# A nanobody against an archaeal methyltransferase H

The starting design was a 118-residue nanobody (VHH), modelled against a largely helical patch of a putative ribosomal RNA large subunit methyltransferase H from Archaea.

Target sequence: MIKIAALGKIRDPHIKAVFEEYVKRLKTSIARVEIETVKDGKRLLKRLKKEDLVVVLDREGSCLSSVELAGFIREHMLTRDILFIIGGPEGLDEDLLKRADHRLSLSKMTFTSQMTCLILIEQLYRAFTIIKGGSYHR

Starting design: QVQLVETGGGLVQPGGSLKLSCAASGSTFRIGPAGWYRQAPGKQRELVATMFPDGSTYSEDSVKGRFTISRDNAKNTVYLQMNSLKPEDTAVYYCNARFDDPDNRPYWGQGTQVTVSS

Modelled complex:
Amino acid sequence: MIKIAALGKIRDPHIKAVFEEYVKRLKTSIARVEIETVKDGKRLLKRLKKEDLVVVLDREGSCLSSVELAGFIREHMLTRDILFIIGGPEGLDEDLLKRADHRLSLSKMTFTSQMTCLILIEQLYRAFTIIKGGSYHR
Amino acid sequence: QVQLVETGGGLVQPGGSLKLSCAASGSTFRIGPAGWYRQAPGKQRELVATMFPDGSTYSEDSVKGRFTISRDNAKNTVYLQMNSLKPEDTAVYYCNARFDDPDNRPYWGQGTQVTVSS
């Protein structure tokens, strides 16, 4: 349903702890979430299904509001598996960029891959609270 | 073989009501998240209502207050109660659902026609 593939590992224990808290919230109450660290983009590309809705996180991508992200999730979450791809220090393979159905920017600012993972998972949780009418989003 | 079968469509006057059913067959797994979609002639298929695994629901603004999604776990069936129907609600209604199996793949029903006409 929601898949996250990171081309880098979260090494900071504080970032990892907060990331895992949001993962737990998503899994226990909202949606099936699968998260993996992948070694390289070529191996990931070979495993992609045609039906996967591939979203690459790219600083030059479209910058959505939290409400717009919630709309995107709401539109696709039942009918497609949504795969978010987060690049490592060396960026994303050109072939992954060509395969991408969407390029999403979390901000015009540059973040580390670890911070990008954390921000994404928090925004996914927020998106589901918006969809369901919860109070987390103000 | 796993199938979703929609029933309950038909012709109804404006202001009338219909209850659509989406029954799962061929699976030993329960329906997890499910939704109703509709497609009017010449338009794109659109989401109408969603039910999440925890029993919470979402409805599009155009049907909020008029349509209610619900389920009966014993029958492995999802419903759409449609009240105060308008001509604009005329469409083929589709059920989409995922089962709580390891594959978690989405399934579509074949659709049921709803026509609201005076």
């Amino acid at each position: 349903m929601i898949k996250i593939a990171a081309l880098g590992k979260i090494r900071d224990p504080h970032i990892k702890a907060v990331f895992e808290e949001y993962v737990k919230r998503l899994k226990t109450s909202i949606a099936r979430v699968e998260i993996e660290t992948v070694k390289d983009g070529k191996r990931l590309l070979k495993r992609l299904k045609k039906e996967d809705l591939v979203v690459v996180l790219d600083r030059e991508g479209s910058c959505l509001s939290s409400v717009e992200l919630a709309g995107f999730i709401r539109e696709h979450m039942l009918t497609r598996d949504i795969l978010f791809i987060i690049g490592g220090p060396e960026g994303l393979d050109e072939d992954l960029l060509k395969r991408a159905d969407h390029r999403l920017s979390l901000s015009k600012m540059t973040f580390t891959s670890q911070m990008t993972c954390l921000i994404l998972i928090e925004q996914l949780y927020r998106a589901f609270t918006i969809i369901k009418g919860g109070s987390y989003h103000r | 073989q796993v199938q979703l079968v929609e029933t309950g469509g038909g012709l109804v006057q404006p202001g009338g009501s219909l209850k659509l059913s989406c029954a799962a067959s061929g699976s030993t797994f329960r329906i997890g998240p499910a939704g109703w979609y509709r497609q009017a002639p010449g338009k794109q298929r659109e989401l109408v209502a969603t039910m999440f695994p925890d029993g919470s629901t979402y409805s599009e603004d155009s049907v909020k207050g008029r349509f209610t999604i619900s389920r009966d776990n014993a029958k492995n069936t999802v419903y759409l109660q449609m009240n105060s129907l308008k001509p604009e609600d005329t469409a083929v209604y589709y059920c989409n659902a995922r089962f709580d199996d390891p594959d978690n793949r989405p399934y579509w029903g074949q659709g049921t026609q709803v026509t609201v006409s005076s």

Residues are numbered sequentially along each chain, not by an antibody scheme. The binder's Pro33, Tyr37, Thr50, Pro106 and Trp108 gathered around the target's Leu78 and Thr79. In CDR2, Phe52 rested on the target's Met77, Phe128, Ile131 and Lys132, while Asp54 and Ser56 made polar contacts with that lysine. The binder's Leu47, Tyr58 and Glu60 met the target's Arg74, and CDR3 reached the target's Arg32 and Asp81.

All structures and effects here are computational: a prediction, not an assay, decided each outcome. Each design was compared with the parent sequence, meaning the best one up to that point.

## The CDR2 and CDR1 loops

Following D54R+Y58L, the nanobody was predicted to bind the target far more weakly. Asp54 had formed a salt bridge with the target's Lys132, and Tyr58 had hydrogen-bonded to the target's Arg74 and lain against both it and Ile131. No reliable pose emerged for the mutant. Charge repulsion and loss of the aromatic ring were both plausible causes, and the starting design remained the parent.

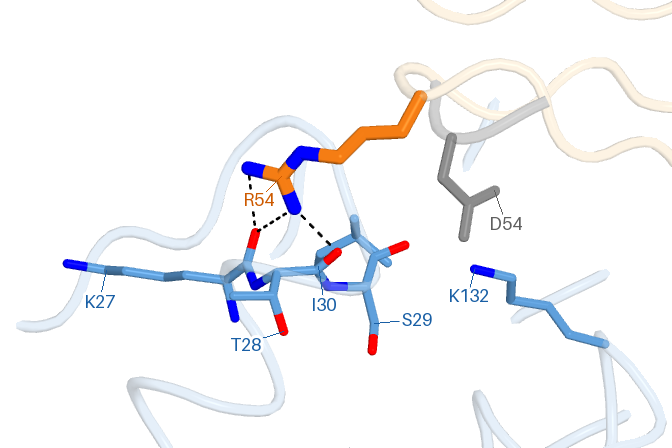
D54R beside target Lys27 to Ile30 and Lys132, with the old side chain gray, the new one orange and the target's residues blue. Throughout, dashed lines are the polar contacts of just the one model drawn; the text counts only contacts that most of the models share.

P33N, in CDR1, was expected to leave the complex about as stable as before. Proline had touched the target's Met1 and Leu78. Asparagine kept the Leu78 contact and hydrogen-bonded to the target backbone at Ile30, while the binder's Asn104 took over the contact with Met1. The exchange apparently balanced out and was not kept.

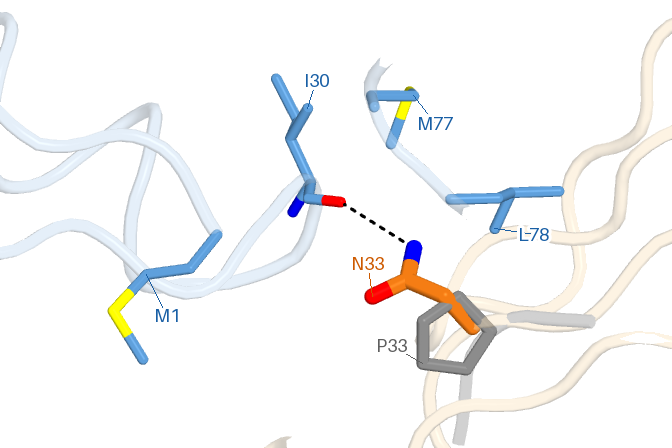
P33N with target Met1, Ile30, Met77 and Leu78.

## Around the target's Arg74, Leu78 and Thr79

Following N96L+P102R, both in CDR3, the target was predicted to be bound better than by the parent sequence. Asn96 had only grazed the target's Leu78 and Thr79, whereas leucine settled against both. Arg102 lacked the backbone hydrogen bond that proline had made to the target's Arg32. Elsewhere, Asn104 gained contact with target Met1, Tyr58 lost its hydrogen bond to target Arg74, and Pro106 drew back from target Thr79. Added nonpolar packing was a likely explanation, but neither mutation was tested alone. Both were carried forward.

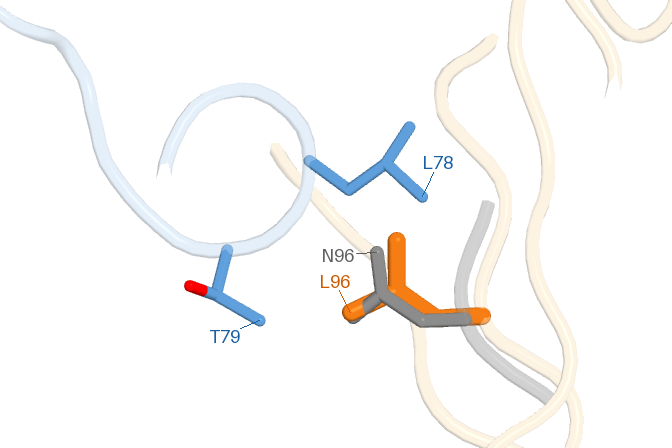
N96L with target Leu78 and Thr79.

Introducing Y58W in CDR2 raised predicted binding. In this parent the tyrosine lay against the target's Arg74 alone, while the larger indole spanned Arg74 and Ile131. The binder's Ser56 also settled against target Lys132. The broader coverage seemed to outweigh the loss of Thr50's packing on target Leu78 and of Glu60's salt bridge to target Arg74. Trp58 entered the parent sequence.

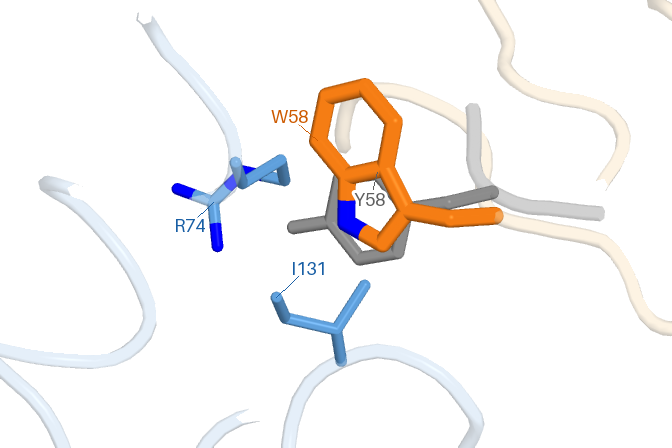
Y58W with target Arg74 and Ile131.

Following P106L in CDR3, the modelled binder held the target far more weakly. Proline had been at the fringe of the target's Leu78 and Thr79. Leucine packed against Thr79, and the binder's Thr50 regained Leu78. These contacts did not explain the loss, although proline's restricted backbone may have helped shape the loop. Pro106 stayed.

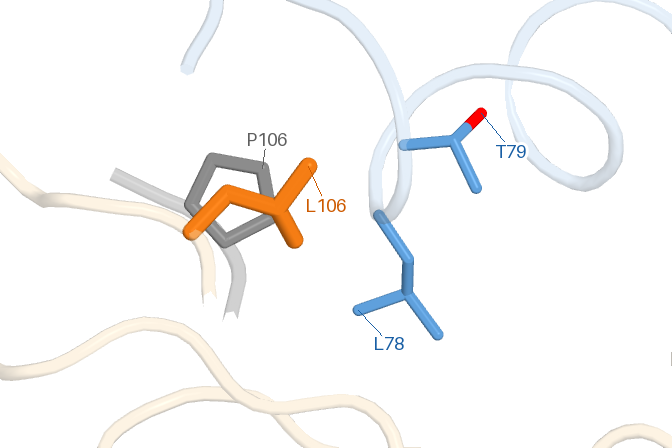
P106L with target Leu78 and Thr79.

## CDR2 between the target's Lys132 and Leu78

D54Y was expected to weaken the complex. Aspartate had paired with the target's Lys132, but the uncharged tyrosine merely brushed the target's Thr28 and Ser29. The binder's Phe52 gained target Ile30 and lost Phe128, and Trp58 came away from target Ile131. This suggested that the salt bridge also helped position the neighbouring aromatic side chains. Asp54 was retained.

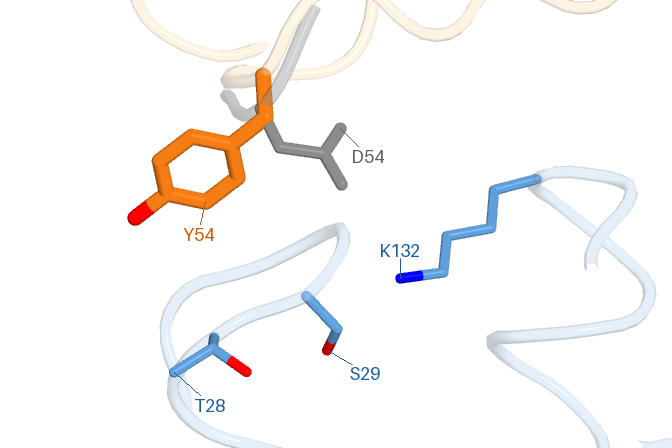
D54Y with target Thr28, Ser29 and Lys132.

Following T50I, the target was computed to be bound better than by the parent sequence. Threonine had scarcely reached the target's Leu78, and isoleucine packed against it. Both side chains branch at the beta carbon, but isoleucine is longer and has no hydroxyl, which probably made it a better partner for leucine. Ile50 was carried forward.

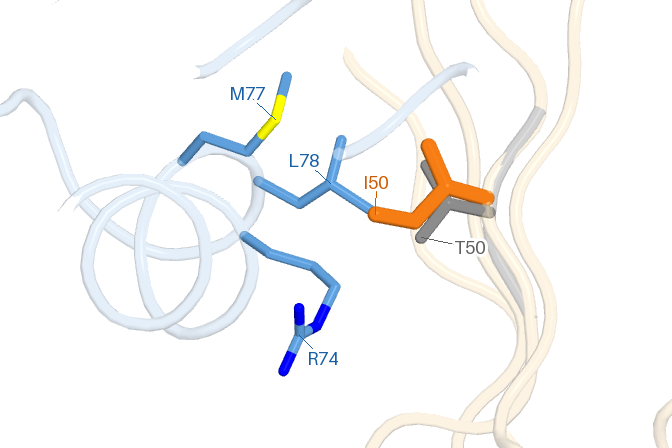
T50I with target Arg74, Met77 and Leu78.

Introducing A34L+S56R left predicted binding about the same. In CDR1, position 34 had only marginal contact with the target's Leu78 as either alanine or leucine. In CDR2, arginine still lay against the target's Lys132 but lost serine's hydrogen bond to it. That bond appeared dispensable, unless the two mutations offset each other. Neither was kept.

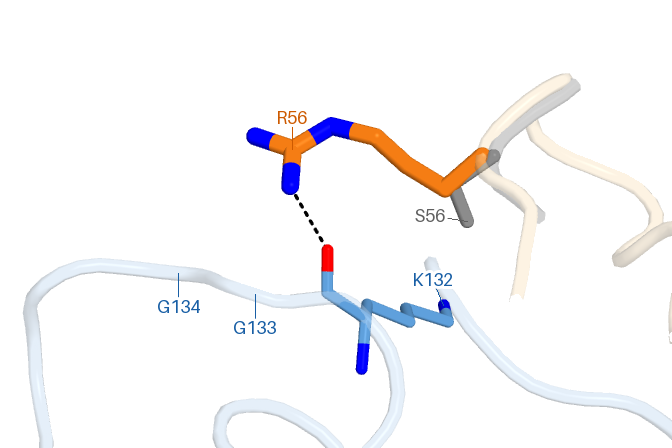
S56R with target Lys132, Gly133 and Gly134.

Following P53I, the nanobody was predicted to bind about as strongly as before. Proline had rested on the target's Ile30 and Ala31. Isoleucine touched Ser29 and Ile30 instead, and the backbone of the binder's Asp54 hydrogen-bonded to that of target Ser29. The contact seemed simply to slide along the surface, and the parent was unchanged.

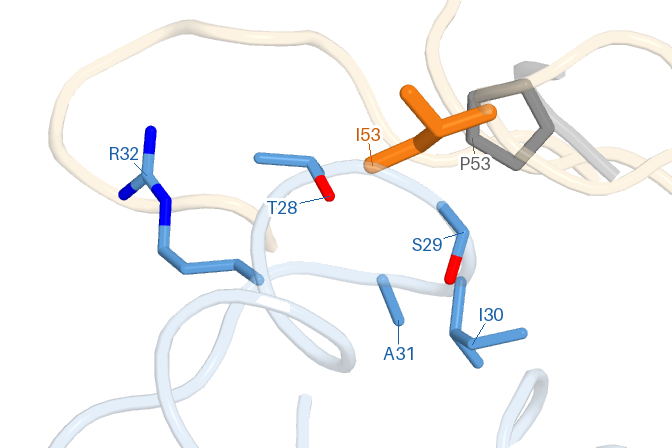
P53I with the target stretch from Thr28 to Arg32.

I50D was expected to weaken the complex greatly. Aspartate formed a salt bridge with the target's Arg74 but gave up isoleucine's packing on Leu78. The binder's Pro33 also lost target Leu78, Trp58 lost target Ile131, and Arg102 lost a backbone hydrogen bond to target Arg32 that had reappeared in the parent. A new ion pair apparently could not repay the cost of placing a charge beside a nonpolar patch. Ile50 stayed.

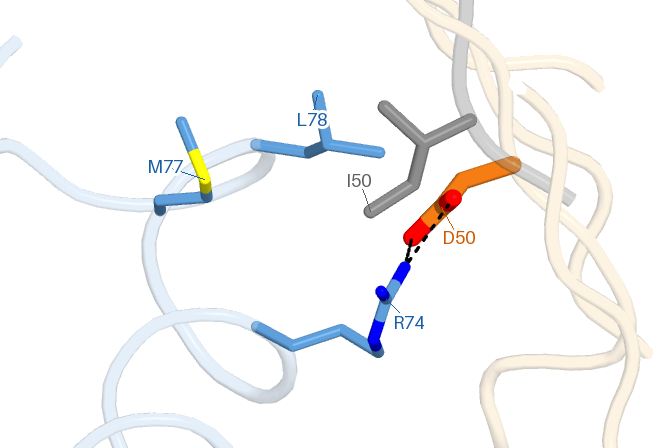
I50D with target Arg74, Met77 and Leu78.

## The ring side chains of CDR2

Following F52L, the target was predicted to be bound about as well as by the parent sequence. Leucine preserved phenylalanine's contacts with the target's Met77, Phe128 and Lys132, though not Ile131, and the binder's Ile50 gained contact with target Arg74. The site seemed to accept hydrophobic bulk without requiring a ring. The parent kept Phe52.

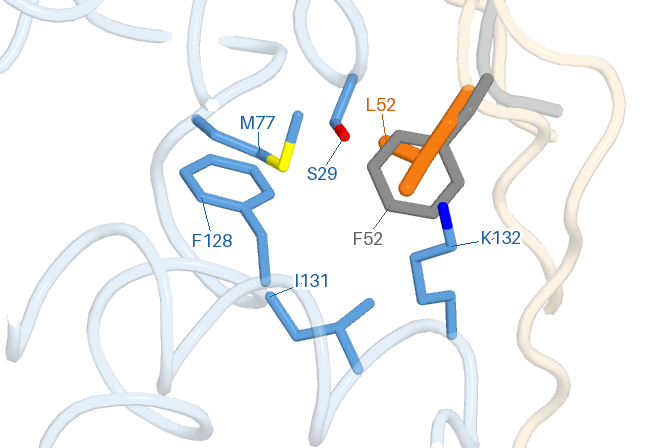
F52L with target Ser29, Met77, Phe128, Ile131 and Lys132.

Introducing the reversion W58Y left modelled binding essentially intact. Like tryptophan, tyrosine now covered both Arg74 and Ile131 of the target, and it added a hydrogen bond to Arg74. The binder's Glu60 recovered its salt bridge to that arginine, and Tyr37 met target Leu78. The tyrosine replaced earlier had lacked both the hydrogen bond and the Ile131 contact, so tryptophan's advantage probably depended on the surrounding sequence. Trp58 remained in the parent.

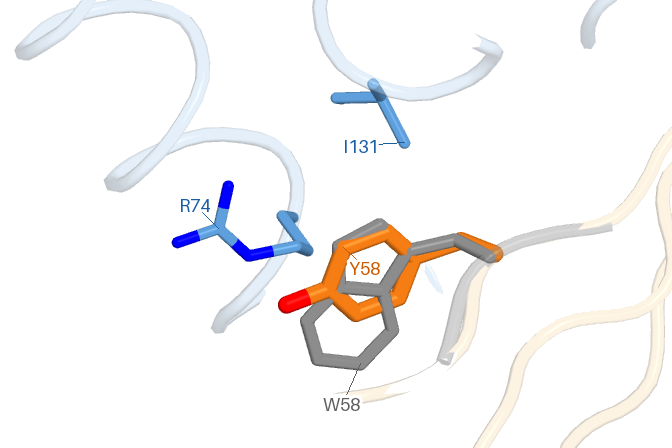
W58Y with target Arg74 and Ile131.

Following P53K, computed binding was about as strong as before. Lysine shifted the packing from the target's Ile30 and Ala31 to Ser29 and Ile30, with a hydrogen bond between its backbone and that of Ser29. The binder's Phe52 also reached Ser29, and Asp54 gained packing and a backbone hydrogen bond with target Thr28, while Arg102 lost its bond to target Arg32. As with isoleucine, rearranging this edge brought no evident benefit, and Pro53 stayed.

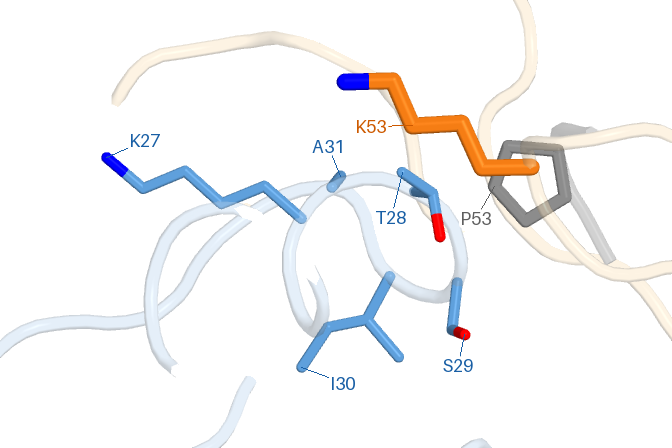
P53K with the target stretch from Lys27 to Ala31.

W58Q was expected to make the complex much weaker. Where tryptophan had covered the target's Arg74 and Ile131, glutamine only skimmed them and the nearby Lys132 and Gly133. The binder's Phe52 lost target Phe128 and Ser56 no longer packed against target Lys132, although Glu60 regained its salt bridge to target Arg74. Taken with the tyrosine results, this pointed to a need for a broad aromatic face at position 58. The mutation was discarded.

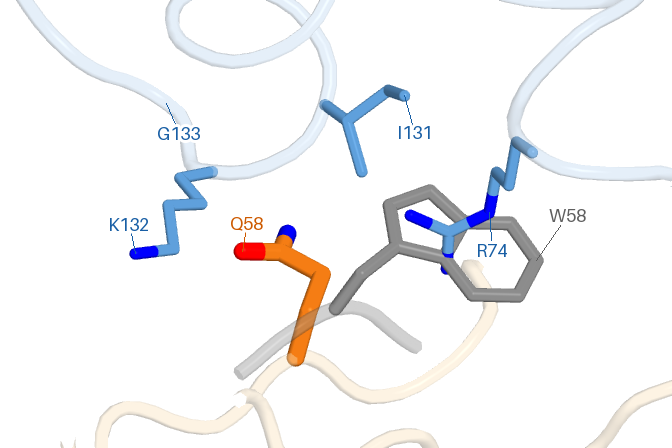
W58Q with target Arg74, Ile131, Lys132 and Gly133.

## CDR3 and CDR1 near the target's Arg32 and Leu78

Following R102E, the target was predicted to be bound about as well as by the parent sequence. Both residues hydrogen-bonded to the target's Arg32 through their backbone, which probably explained why reversing the side-chain charge mattered so little. Arg102 was retained.

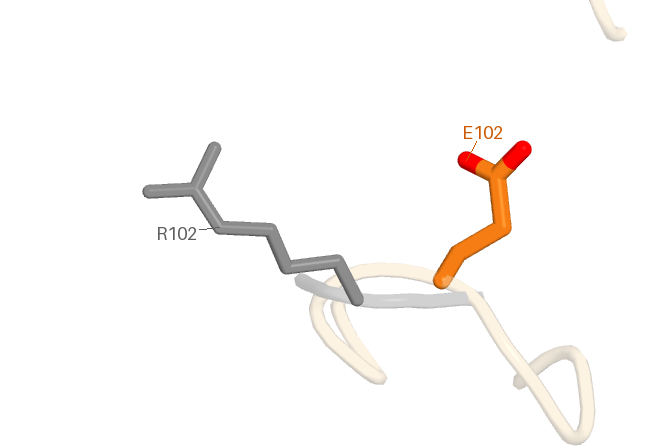
R102E, with no target residue near enough to be drawn.

Introducing P33T left predicted binding roughly where it was. Threonine lay against the target's Leu78 as proline had, and the binder's Tyr37 also gained contact with that leucine. The proline ring seemed unnecessary here, but the mutation offered no gain and was not adopted.

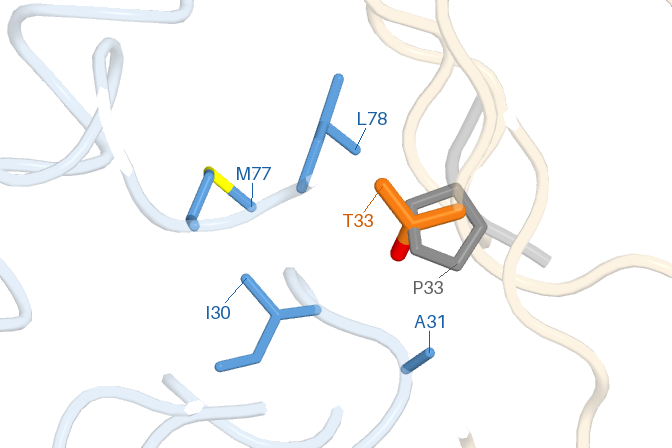
P33T with target Ile30, Ala31, Met77 and Leu78.

Following G35N+R98N, the nanobody was predicted to bind far more weakly, and it could not be placed on the target with confidence. In CDR3, Arg98 had hydrogen-bonded to the target backbone at Leu78 and Arg80 and formed a salt bridge with target Asp81. Asparagine has neither its reach nor its charge. In CDR1, Gly35 had been just within range of target Leu78, and adding a side chain may have caused crowding. Either mutation could have been responsible, and both were dropped.

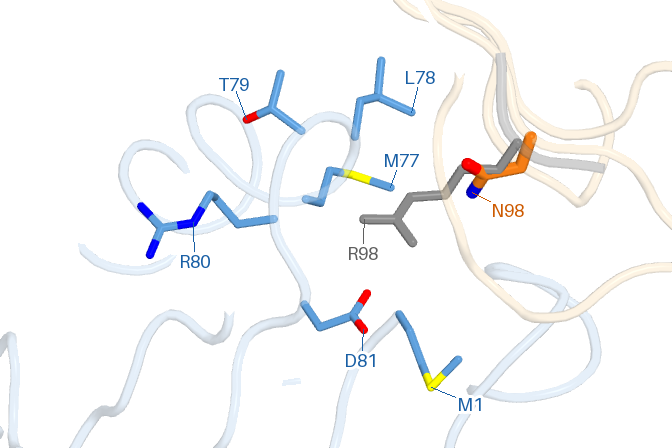
R98N laid onto the parent's pose, with target Met1 and Met77 to Asp81.

P33Q+S56D was expected to leave the strength of the complex about unchanged. Glutamine gave up proline's packing on the target's Leu78, making only glancing contact with it and with Ile30 to Arg32, while the binder's Tyr37 gained Leu78. Aspartate stayed against the target's Lys132 and replaced serine's hydrogen bond with a salt bridge. The effects may have been small or may have cancelled, and neither mutation was kept.

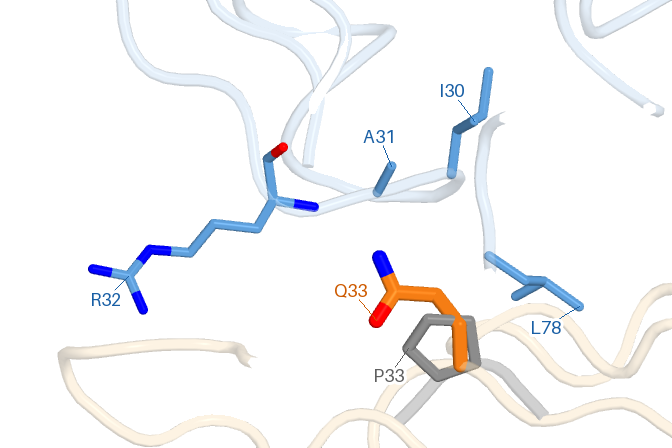
P33Q with target Ile30, Ala31, Arg32 and Leu78.

## The interface as a whole

The best design carried T50I+Y58W+N96L+P102R. It was predicted to bind far better than the starting design, and its interface was modelled with confidence.

Final design: QVQLVETGGGLVQPGGSLKLSCAASGSTFRIGPAGWYRQAPGKQRELVAIMFPDGSTWSEDSVKGRFTISRDNAKNTVYLQMNSLKPEDTAVYYCLARFDDRDNRPYWGQGTQVTVSS

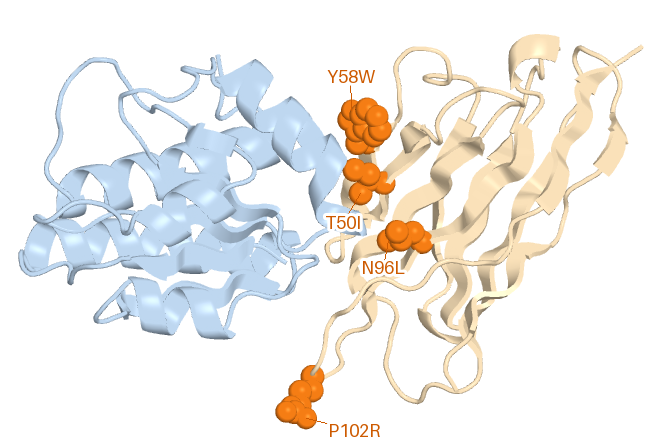
The whole final complex, with the target pale blue, the binder pale orange and the side chains that differ from the start as orange spheres.

The predictions favored nonpolar cover for the target's Leu78 and Thr79, supplied by the binder's Ile50 and probably Leu96, which was introduced only together with Arg102. They also favored an aromatic residue at binder position 58 spanning the target's Arg74 and Ile131. At binder position 52, either phenylalanine or leucine served against the target's Met77 and Phe128.

Around this core, the favored binder kept Asp54 opposite the target's Lys132 and Pro106 in CDR3. Arg98, opposite the target's Asp81, also looked worth preserving, though that evidence came from a double mutation. Binder positions 33, 34, 53, 56 and 102 tolerated the substitutions tried. The changes to avoid, according to the predictions, were an acidic residue at 50, a flexible polar side chain in place of the ring at 58, a bulky replacement for the aspartate at 54, and leucine at 106, even when such a change added a contact or a salt bridge.